# Mutations of a minibinder against a Tetragenococcus halophilus histidine kinase

The target was a histidine kinase from Tetragenococcus halophilus, possibly a single domain of the protein.

Target sequence: MAKRLEILVVCGNGAVTSTVVLNKIKDALQKEGIQAKITQKRVAEGAQALESKKFDLAVSTAGQNFAQDSDVPVLNGVPFLTGVGQESVISQIVELAND

The site combined a polar loop at G12–G14, the helix that follows it (including V16, T17 and V20), nearby T61, and a largely nonpolar patch formed by V78, L81, T82 and V84. The binder had 94 residues.

Starting binder sequence: QRLRLENEEEFAFFIEFFFDAALDNGLRPRFREEGNRLYFYVNGHPWAIFVREPDGGWTLYLIAASRADSPPLRTFARLLLEFFDEFKRRKANQ

This is the structural model for those sequences.
């Protein structure tokens, strides 16, 4: 059975940047054999998204304030834009998938 | 021109802006790390350098816009300068 993660991707500027982050996460998790459903939102919509359904984690390029009332782990999405340090973020996602 | 970015939040803010502004203009943004420098490229030419400082911040250098040889690149160059100037103004009010 494939592991299935519910991931929220949050960016400050809207769909274009969050789509890039989403696609990089999807490609990395596919290589790891991990199934994921990825929802993308702007930071202004992030808190409502977390209230409307349960996510296993969030990945954000716009800080963590949208999740201040939630227990969802928030990982830094900037490495997916720069290409620097994204393997560490991927490893953290994989670790959360095995919980 | 150059600008000091004091922390990771300011760094993330500029990374997202540069990436998004390029994509909104149909350009192809790329980053490449070399030592303590993070180069920002658009269409194969460098436009900015983020230098990681020993104290944990970054120095951002904008490279001259003489390579803005098409309408999307001229628009992008203008957006970079306007954003840079706006950030300076906001920091002056802190």
């Amino acid at each position: 059975m494939a592991k299935r993660l519910e991931i929220l991707v949050v960016c400050g500027n809207g769909a274009v940047t969050s789509t890039v982050v989403l696609n990089k996460i999807k490609d990395a998790l596919q290589k790891e054999g991990i199934q994921a459903k990825i929802t993308q939102k702007r930071v202004a919509e992030g808190a409502q998204a977390l209230e409307s359904k349960k996510f296993d984690l969030a990945v954000s390029t716009a800080g963590q304030n949208f999740a201040q009332d939630s227990d969802v782990p928030v990982l830094n999405g900037v490495p997916f834009l720069t290409g620097v340090g994204q393997e560490s973020v991927i490893s953290q996602i994989v670790e959360l998938a095995n919980d | 021109q150059r600008l000091r970015l004091e922390n990771e939040e300011e760094f993330a803010f500029f990374i997202e802006f540069f990436f998004d502004a390029a994509l909104d203009n149909g350009l192809r943004p790329r980053f490449r790390e070399e030592g303590n420098r993070l180069y920002f490229y658009v269409n194969g030419h460098p436009w900015a350098i983020f230098v990681r400082e020993p104290d944990g911040g970054w120095t951002l250098y904008l490279i001259a816009a003489s390579r803005a040889d098409s309408p999307p690149l001229r628009t992008f160059a203008r957006l970079l300068l306007e954003f840079f100037d706006e950030f300076k103004r906001r920091k002056a009010n802190q």

Binder helix 1 lay across the site, with E16 and D20 at the polar loop, I15 and F19 toward the nonpolar patch, and L23 against target V16. F31, E33 and L38 met the patch from binder strands 2 and 3. All structures and effects described here came from computation, not from experiment. Every mutation was made in the binder, and each mutant was compared with its parent, the best design up to that point.

## A binder loop and the polar contacts of helix 1

A68S changed a loop alanine that had no persistent contact with the target. The mutation was predicted to be neutral and was not retained. The serine also stayed clear of the target, leaving its hydroxyl without a partner there.

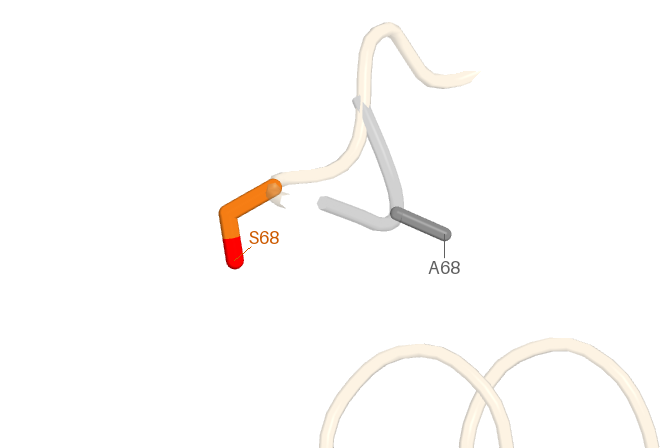
A68S, with the parent laid onto the mutant's pose; close-ups show old side chains in gray, new ones in orange and target residues in blue, though none was near enough to draw here. Throughout, dashed lines are the polar contacts of just the one model drawn; the description keeps to bonds found in a majority of the models.

D20F replaced a helix 1 aspartate that hydrogen-bonded to target N13 and T17 and rested against N13. Predicted binding was essentially unchanged, so the parent stayed. The phenylalanine packed against target N13 and V16, and this nonpolar contact may have offset the lost hydrogen bonds.

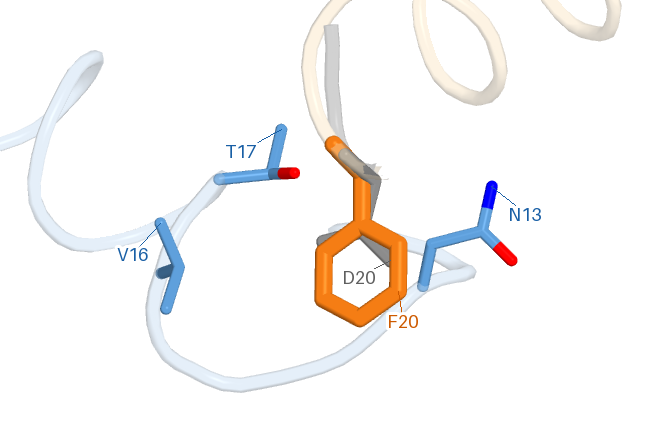
D20F with target N13, V16 and T17.

E16R reversed the charge of a helix 1 glutamate that lay against target G12 and N13, hydrogen-bonding to their backbone and to T61. The mutant was predicted to bind more weakly, and it could not be placed reliably on the target. Backbone NH groups in a loop can cradle a carboxylate, whereas arginine, itself a hydrogen-bond donor, would suit them poorly.

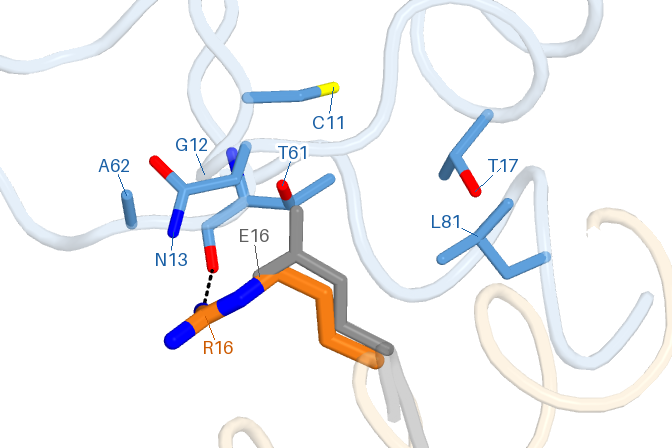
E16R with nearby target residues, including G12, N13, T17 and T61.

E16K put lysine in place of the same glutamate, the partner of target G12, N13 and T61. It was predicted to be strongly deleterious, and the position of the binder again became uncertain. Like arginine, lysine probably failed to supply the acceptor atoms that the loop called for.

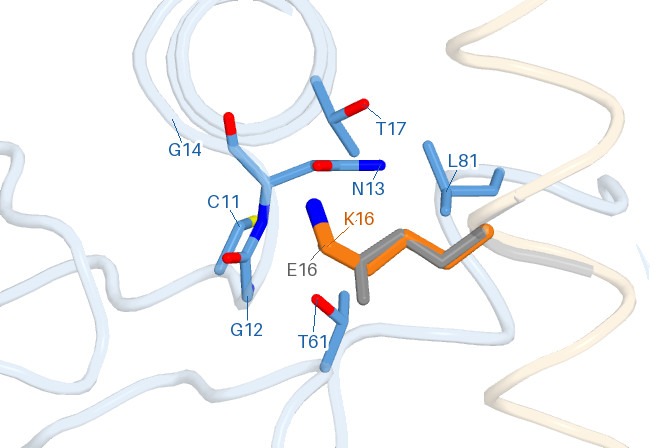
E16K laid onto the parent's pose, with target residues including G12, N13, G14 and T61.

D24R, farther along helix 1, changed an aspartate that only grazed target V16. This mutant was predicted to bind more tightly and became the parent. The arginine likewise only grazed V16, while binder E16 gained packing on target T17 and binder D20 lost its packing on N13 and its hydrogen bond to T17. The same E16 contact had appeared in the neutral mutants, so the contacts did not explain the gain.

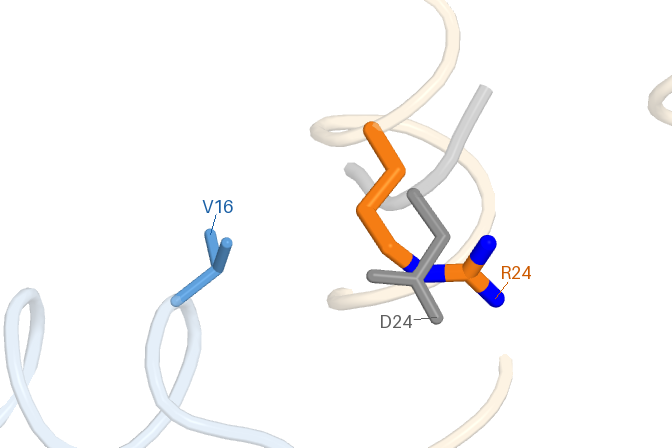
D24R with target V16.

## The early turns and nonpolar face of helix 1

A12E enlarged an alanine that made marginal contact with target T61 and V78. It was predicted to be deleterious, and the alanine was kept. Yet the glutamate hydrogen-bonded to target N76 and packed on V78, binder E16 packed on T61, and binder D20 regained its bond to T17. The cost of confining a long, charged side chain beside a valine may have outweighed these additions.

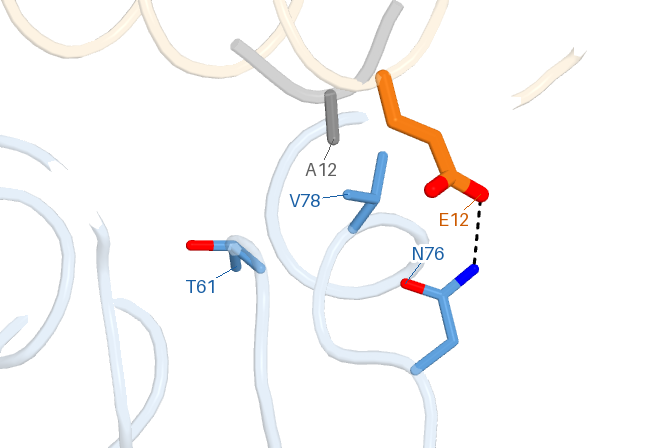
A12E with target T61, N76 and V78.

E9L and F17P were introduced together in helix 1, where E9 had no lasting target contact and F17 brushed target N13. The double mutant was predicted to bind much more weakly and had no dependable bound arrangement. Proline lacks the backbone NH that a helix needs and could have distorted the turn carrying binder E16, although its effect was not separated from that of E9L.

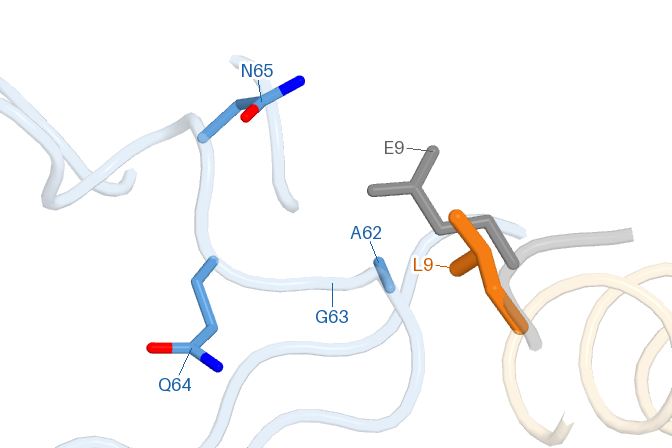
E9L with target A62, G63, Q64 and N65.

F19V shrank a phenylalanine that packed against target V20 and L81. The mutation was predicted to be beneficial and was carried forward alongside D24R. The valine kept the contact with L81 but not with V20, and binder E16 gained packing on target T61. A smaller nonpolar side chain may have let the helix settle more comfortably into the site.

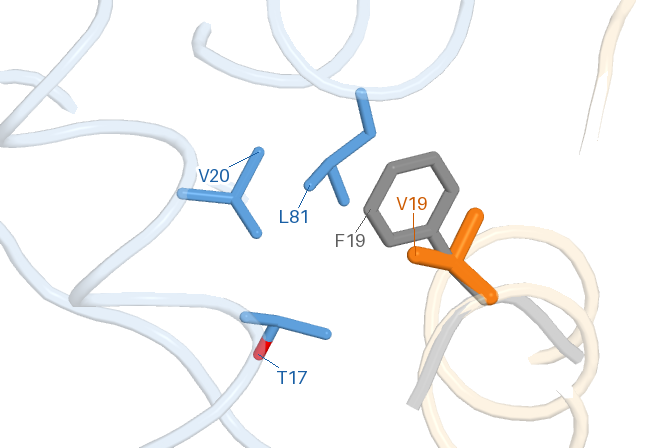
F19V with target T17, V20 and L81.

## The binder strands and the edge of helix 1

F31S in strand 2 was combined with L38Q in strand 3. F31 had packed on target L81 and T82, while L38 only skimmed T82 and V84 in this parent. The pair was predicted to be strongly deleterious. The serine hydrogen-bonded to the backbone of target T82, the glutamine remained peripheral, and binder F40 came to rest on T82. These contacts probably could not replace an aromatic ring covering the patch, though either mutation could have contributed.

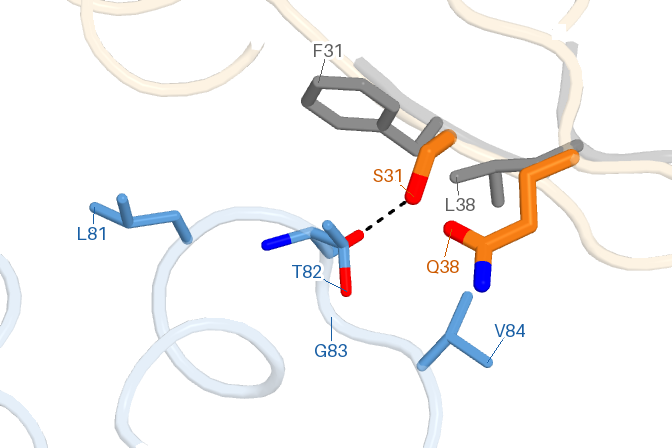
F31S and L38Q with target L81, T82, G83 and V84.

F17M and L38R altered two residues at the margin, one brushing target N13 and the other T82 and V84. The mutant was predicted to bind more weakly. The methionine packed on N13 and the arginine just reached V84, while binder E16 exchanged its packing on target T61 for a hydrogen bond to T17. A charge beside the nonpolar patch may have been unfavorable, but neither mutation was examined alone.

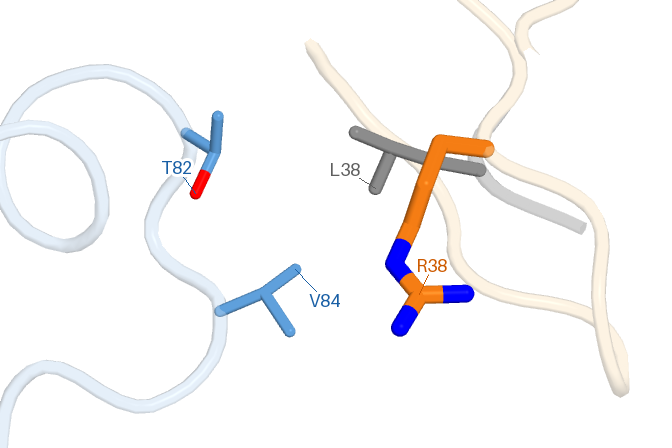
L38R with target T82 and V84.

## Contacts at the target loop and the nonpolar patch

E16K was repeated in the parent carrying D24R and F19V. Here the glutamate hydrogen-bonded to the backbone of target G12 and N13, bonded also to N13 and T61, and packed against N13, T17 and T61. The mutant was predicted to bind far more weakly, with no reliable placement. The two inherited mutations had apparently not eased the need for a carboxylate.

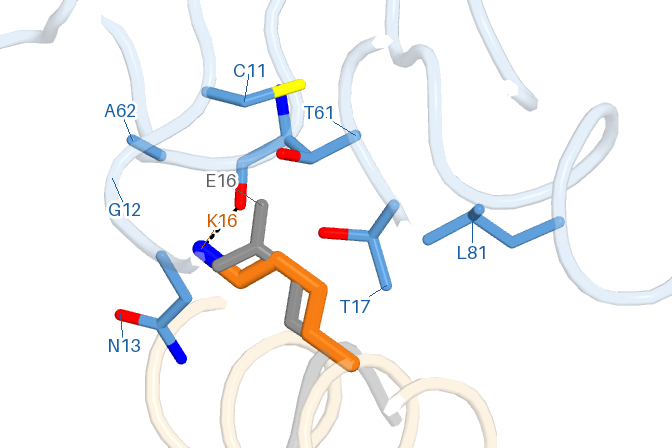
E16K with target residues including C11, G12, N13, T17 and T61.

F31Q, on its own, exchanged the ring lying on target L81 and T82 for a polar amide. It was predicted to be highly deleterious, and the complex could not be modelled with confidence. This isolated position 31 as sensitive and supported the inference that the patch needed nonpolar cover, which neither glutamine nor serine offered.

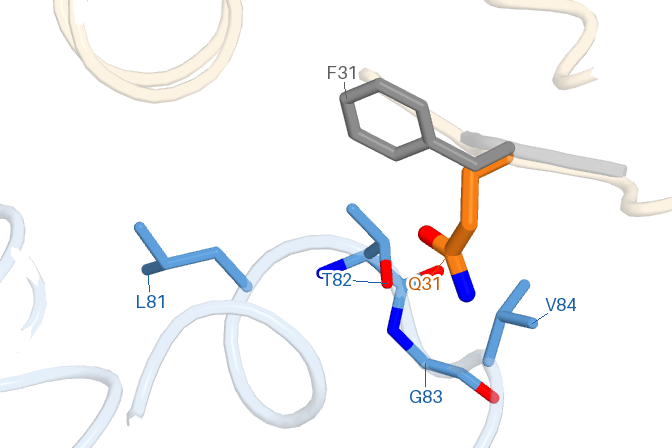
F31Q laid onto the parent's pose, with target L81, T82, G83 and V84.

E16N substituted a shorter, uncharged side chain for the glutamate bonded to target G12, N13 and T61. Much weaker binding was predicted. The binder shifted on the target, and the asparagine held no stable contact. Polarity alone seemed insufficient, presumably because the loop required the reach of glutamate, its charge, or both.

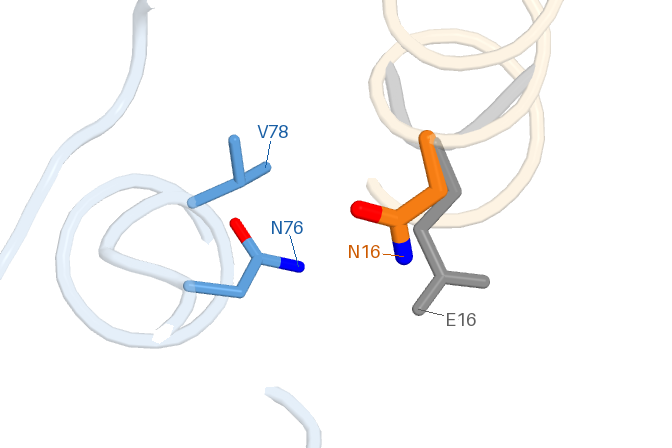
E16N with target N76 and V78, the parent laid onto the mutant's pose.

A12R and E16L together changed the alanine near target T61 and V78 and the glutamate at the target loop. This mutant was predicted to bind much more weakly. The arginine hydrogen-bonded to the backbone of T61 and packed on T61, A62 and V78. The leucine packed on target N13, T61 and L81 and bonded to N13 through its own backbone, while binder I15 lost contact with V78 and L81. Loss of the carboxylate and crowding at position 12 were both plausible causes.

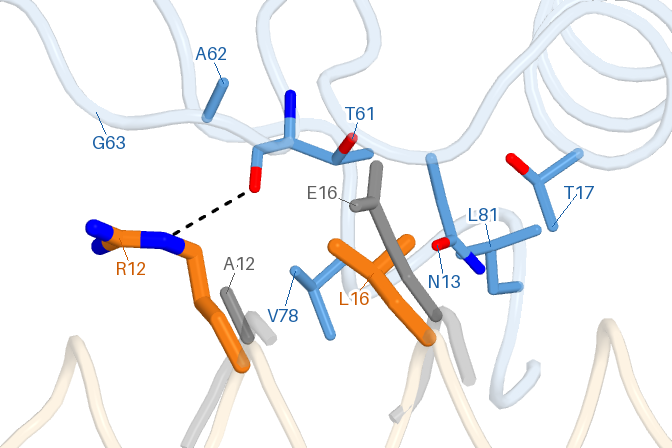
A12R and E16L with target residues including N13, T61, A62, V78 and L81.

## Helix 1 and positions away from the site

F14M in helix 1 and F83I in helix 2 replaced phenylalanines with no sustained target contact. The pair was predicted to be neutral and was not kept. Neither new residue engaged the target, and a hydrogen bond gained between binder E16 and target T17 brought no evident benefit.

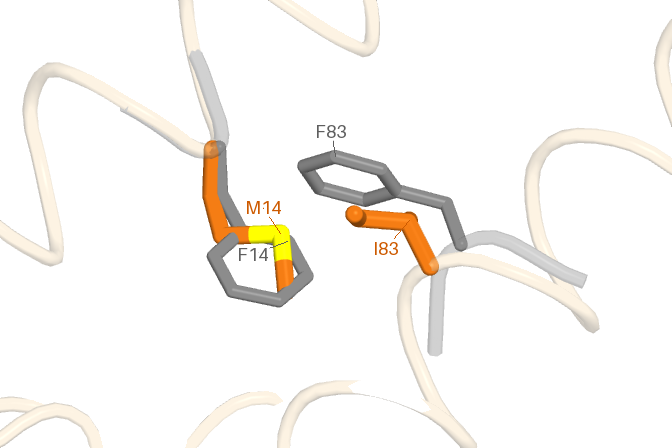
F14M and F83I, with no target residue near enough to be drawn.

D20E was paired with F84V in helix 2. In this parent, D20 made only glancing contact with target N13, V16 and T17, and F84 had no regular target contact. The mutant was predicted to bind more tightly and became the parent. The glutamate packed on target G14, V16 and T17 and hydrogen-bonded to the backbone of V16 and T17 and to the T17 side chain. Its extra methylene probably brought the carboxylate to the start of the target helix, where free NH groups favor a negative charge. The new valine stayed off the target, but an indirect contribution could not be excluded.

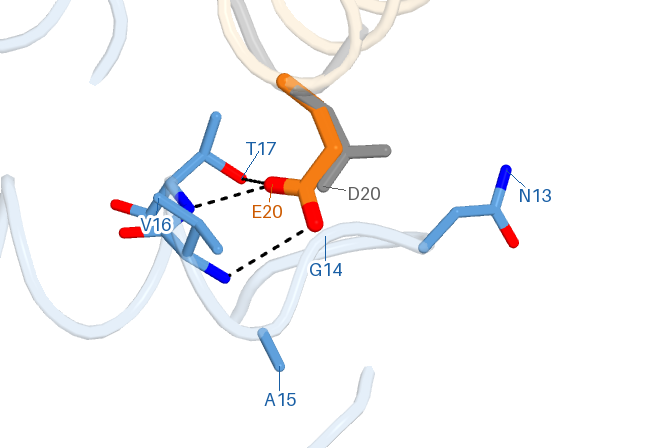
D20E with target N13, G14, A15, V16 and T17.

I15V trimmed a helix 1 isoleucine that packed on target V78, L81 and T82, and G57S changed a strand 5 glycine outside the interface. The combination was predicted to be neutral, and the parent stood. The valine retained V78 and L81 but lost T82, and the serine did not engage the target. New packing of binder L38 on target T82 and binder E9 on target G63 may have compensated.

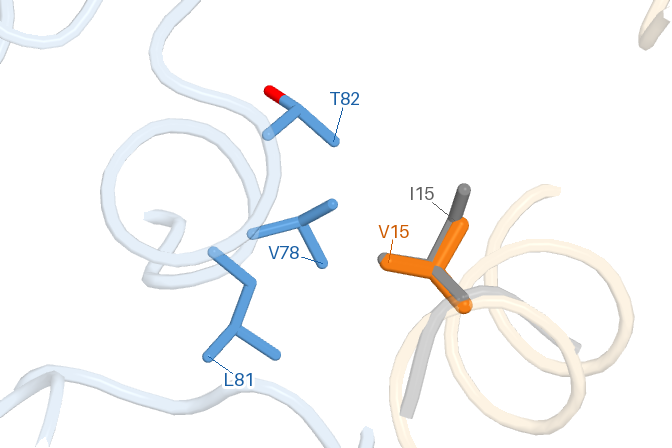
I15V with target V78, L81 and T82.

F13Y and F17A changed two helix 1 phenylalanines, of which F13 grazed target N13 and F17 no longer held a target contact. Predicted binding stayed about the same, and neither mutation was adopted. Neither new side chain kept contact with the target, suggesting that the original rings contributed little to the interface.

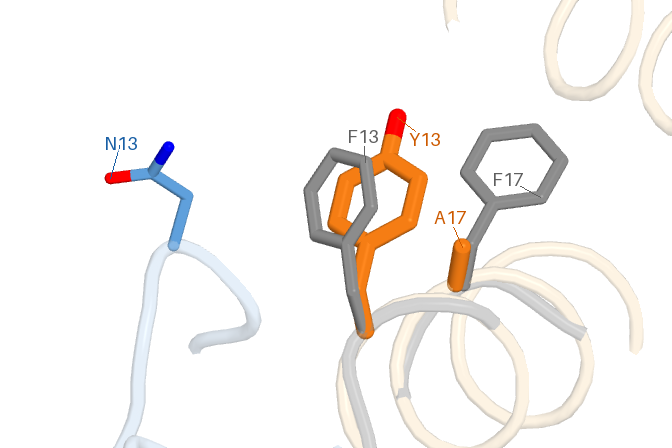
F13Y and F17A with target N13.

## The resulting interface

The best design carried F19V, D20E, D24R and F84V. It was predicted to bind much more tightly than the starting binder, and its interface was modelled with confidence.

Final binder sequence: QRLRLENEEEFAFFIEFFVEAALRNGLRPRFREEGNRLYFYVNGHPWAIFVREPDGGWTLYLIAASRADSPPLRTFARLLLEFVDEFKRRKANQ

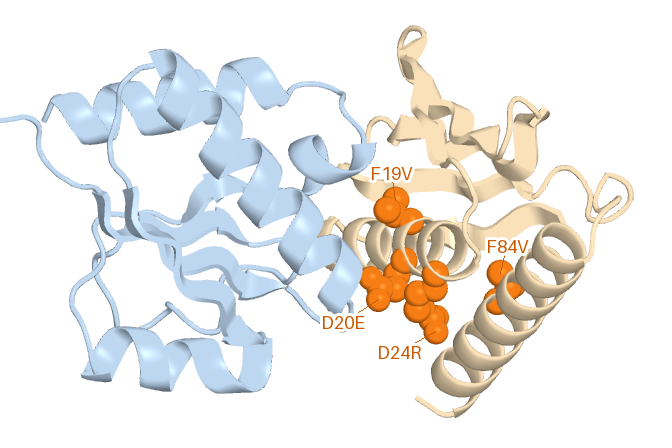
The final complex, with the target in pale blue, the binder in pale orange and side chains that differ from the start as orange spheres.

The predictions favored two acidic side chains on binder helix 1. E16 bonded to target T61 and the backbone of G12 and N13, and no replacement tried was tolerated. E20 reached the start of the target helix at V16 and T17, although its benefit was seen only together with F84V.

Around this polar center, the predictions favored nonpolar cover: binder F31 on target T82, isoleucine or valine at position 15 against V78 and L81, and a compact valine at position 19, which lay on target T17 in the final model. Binder L23 on target V16 and binder E33 on target V84 completed the interface but were never varied. Arginine was preferred to aspartate at position 24, for reasons that remained unclear.

The predictions argued against basic or uncharged residues at position 16, polar residues at 31 and long, charged residues at 12. Proline within helix 1 and polar or charged residues at 38 were also suspect, though seen only in double mutants. Added contacts alone did not ensure tighter predicted binding; this target appeared to want carboxylates that reached its backbone NH groups, flanked by nonpolar side chains that fitted without crowding.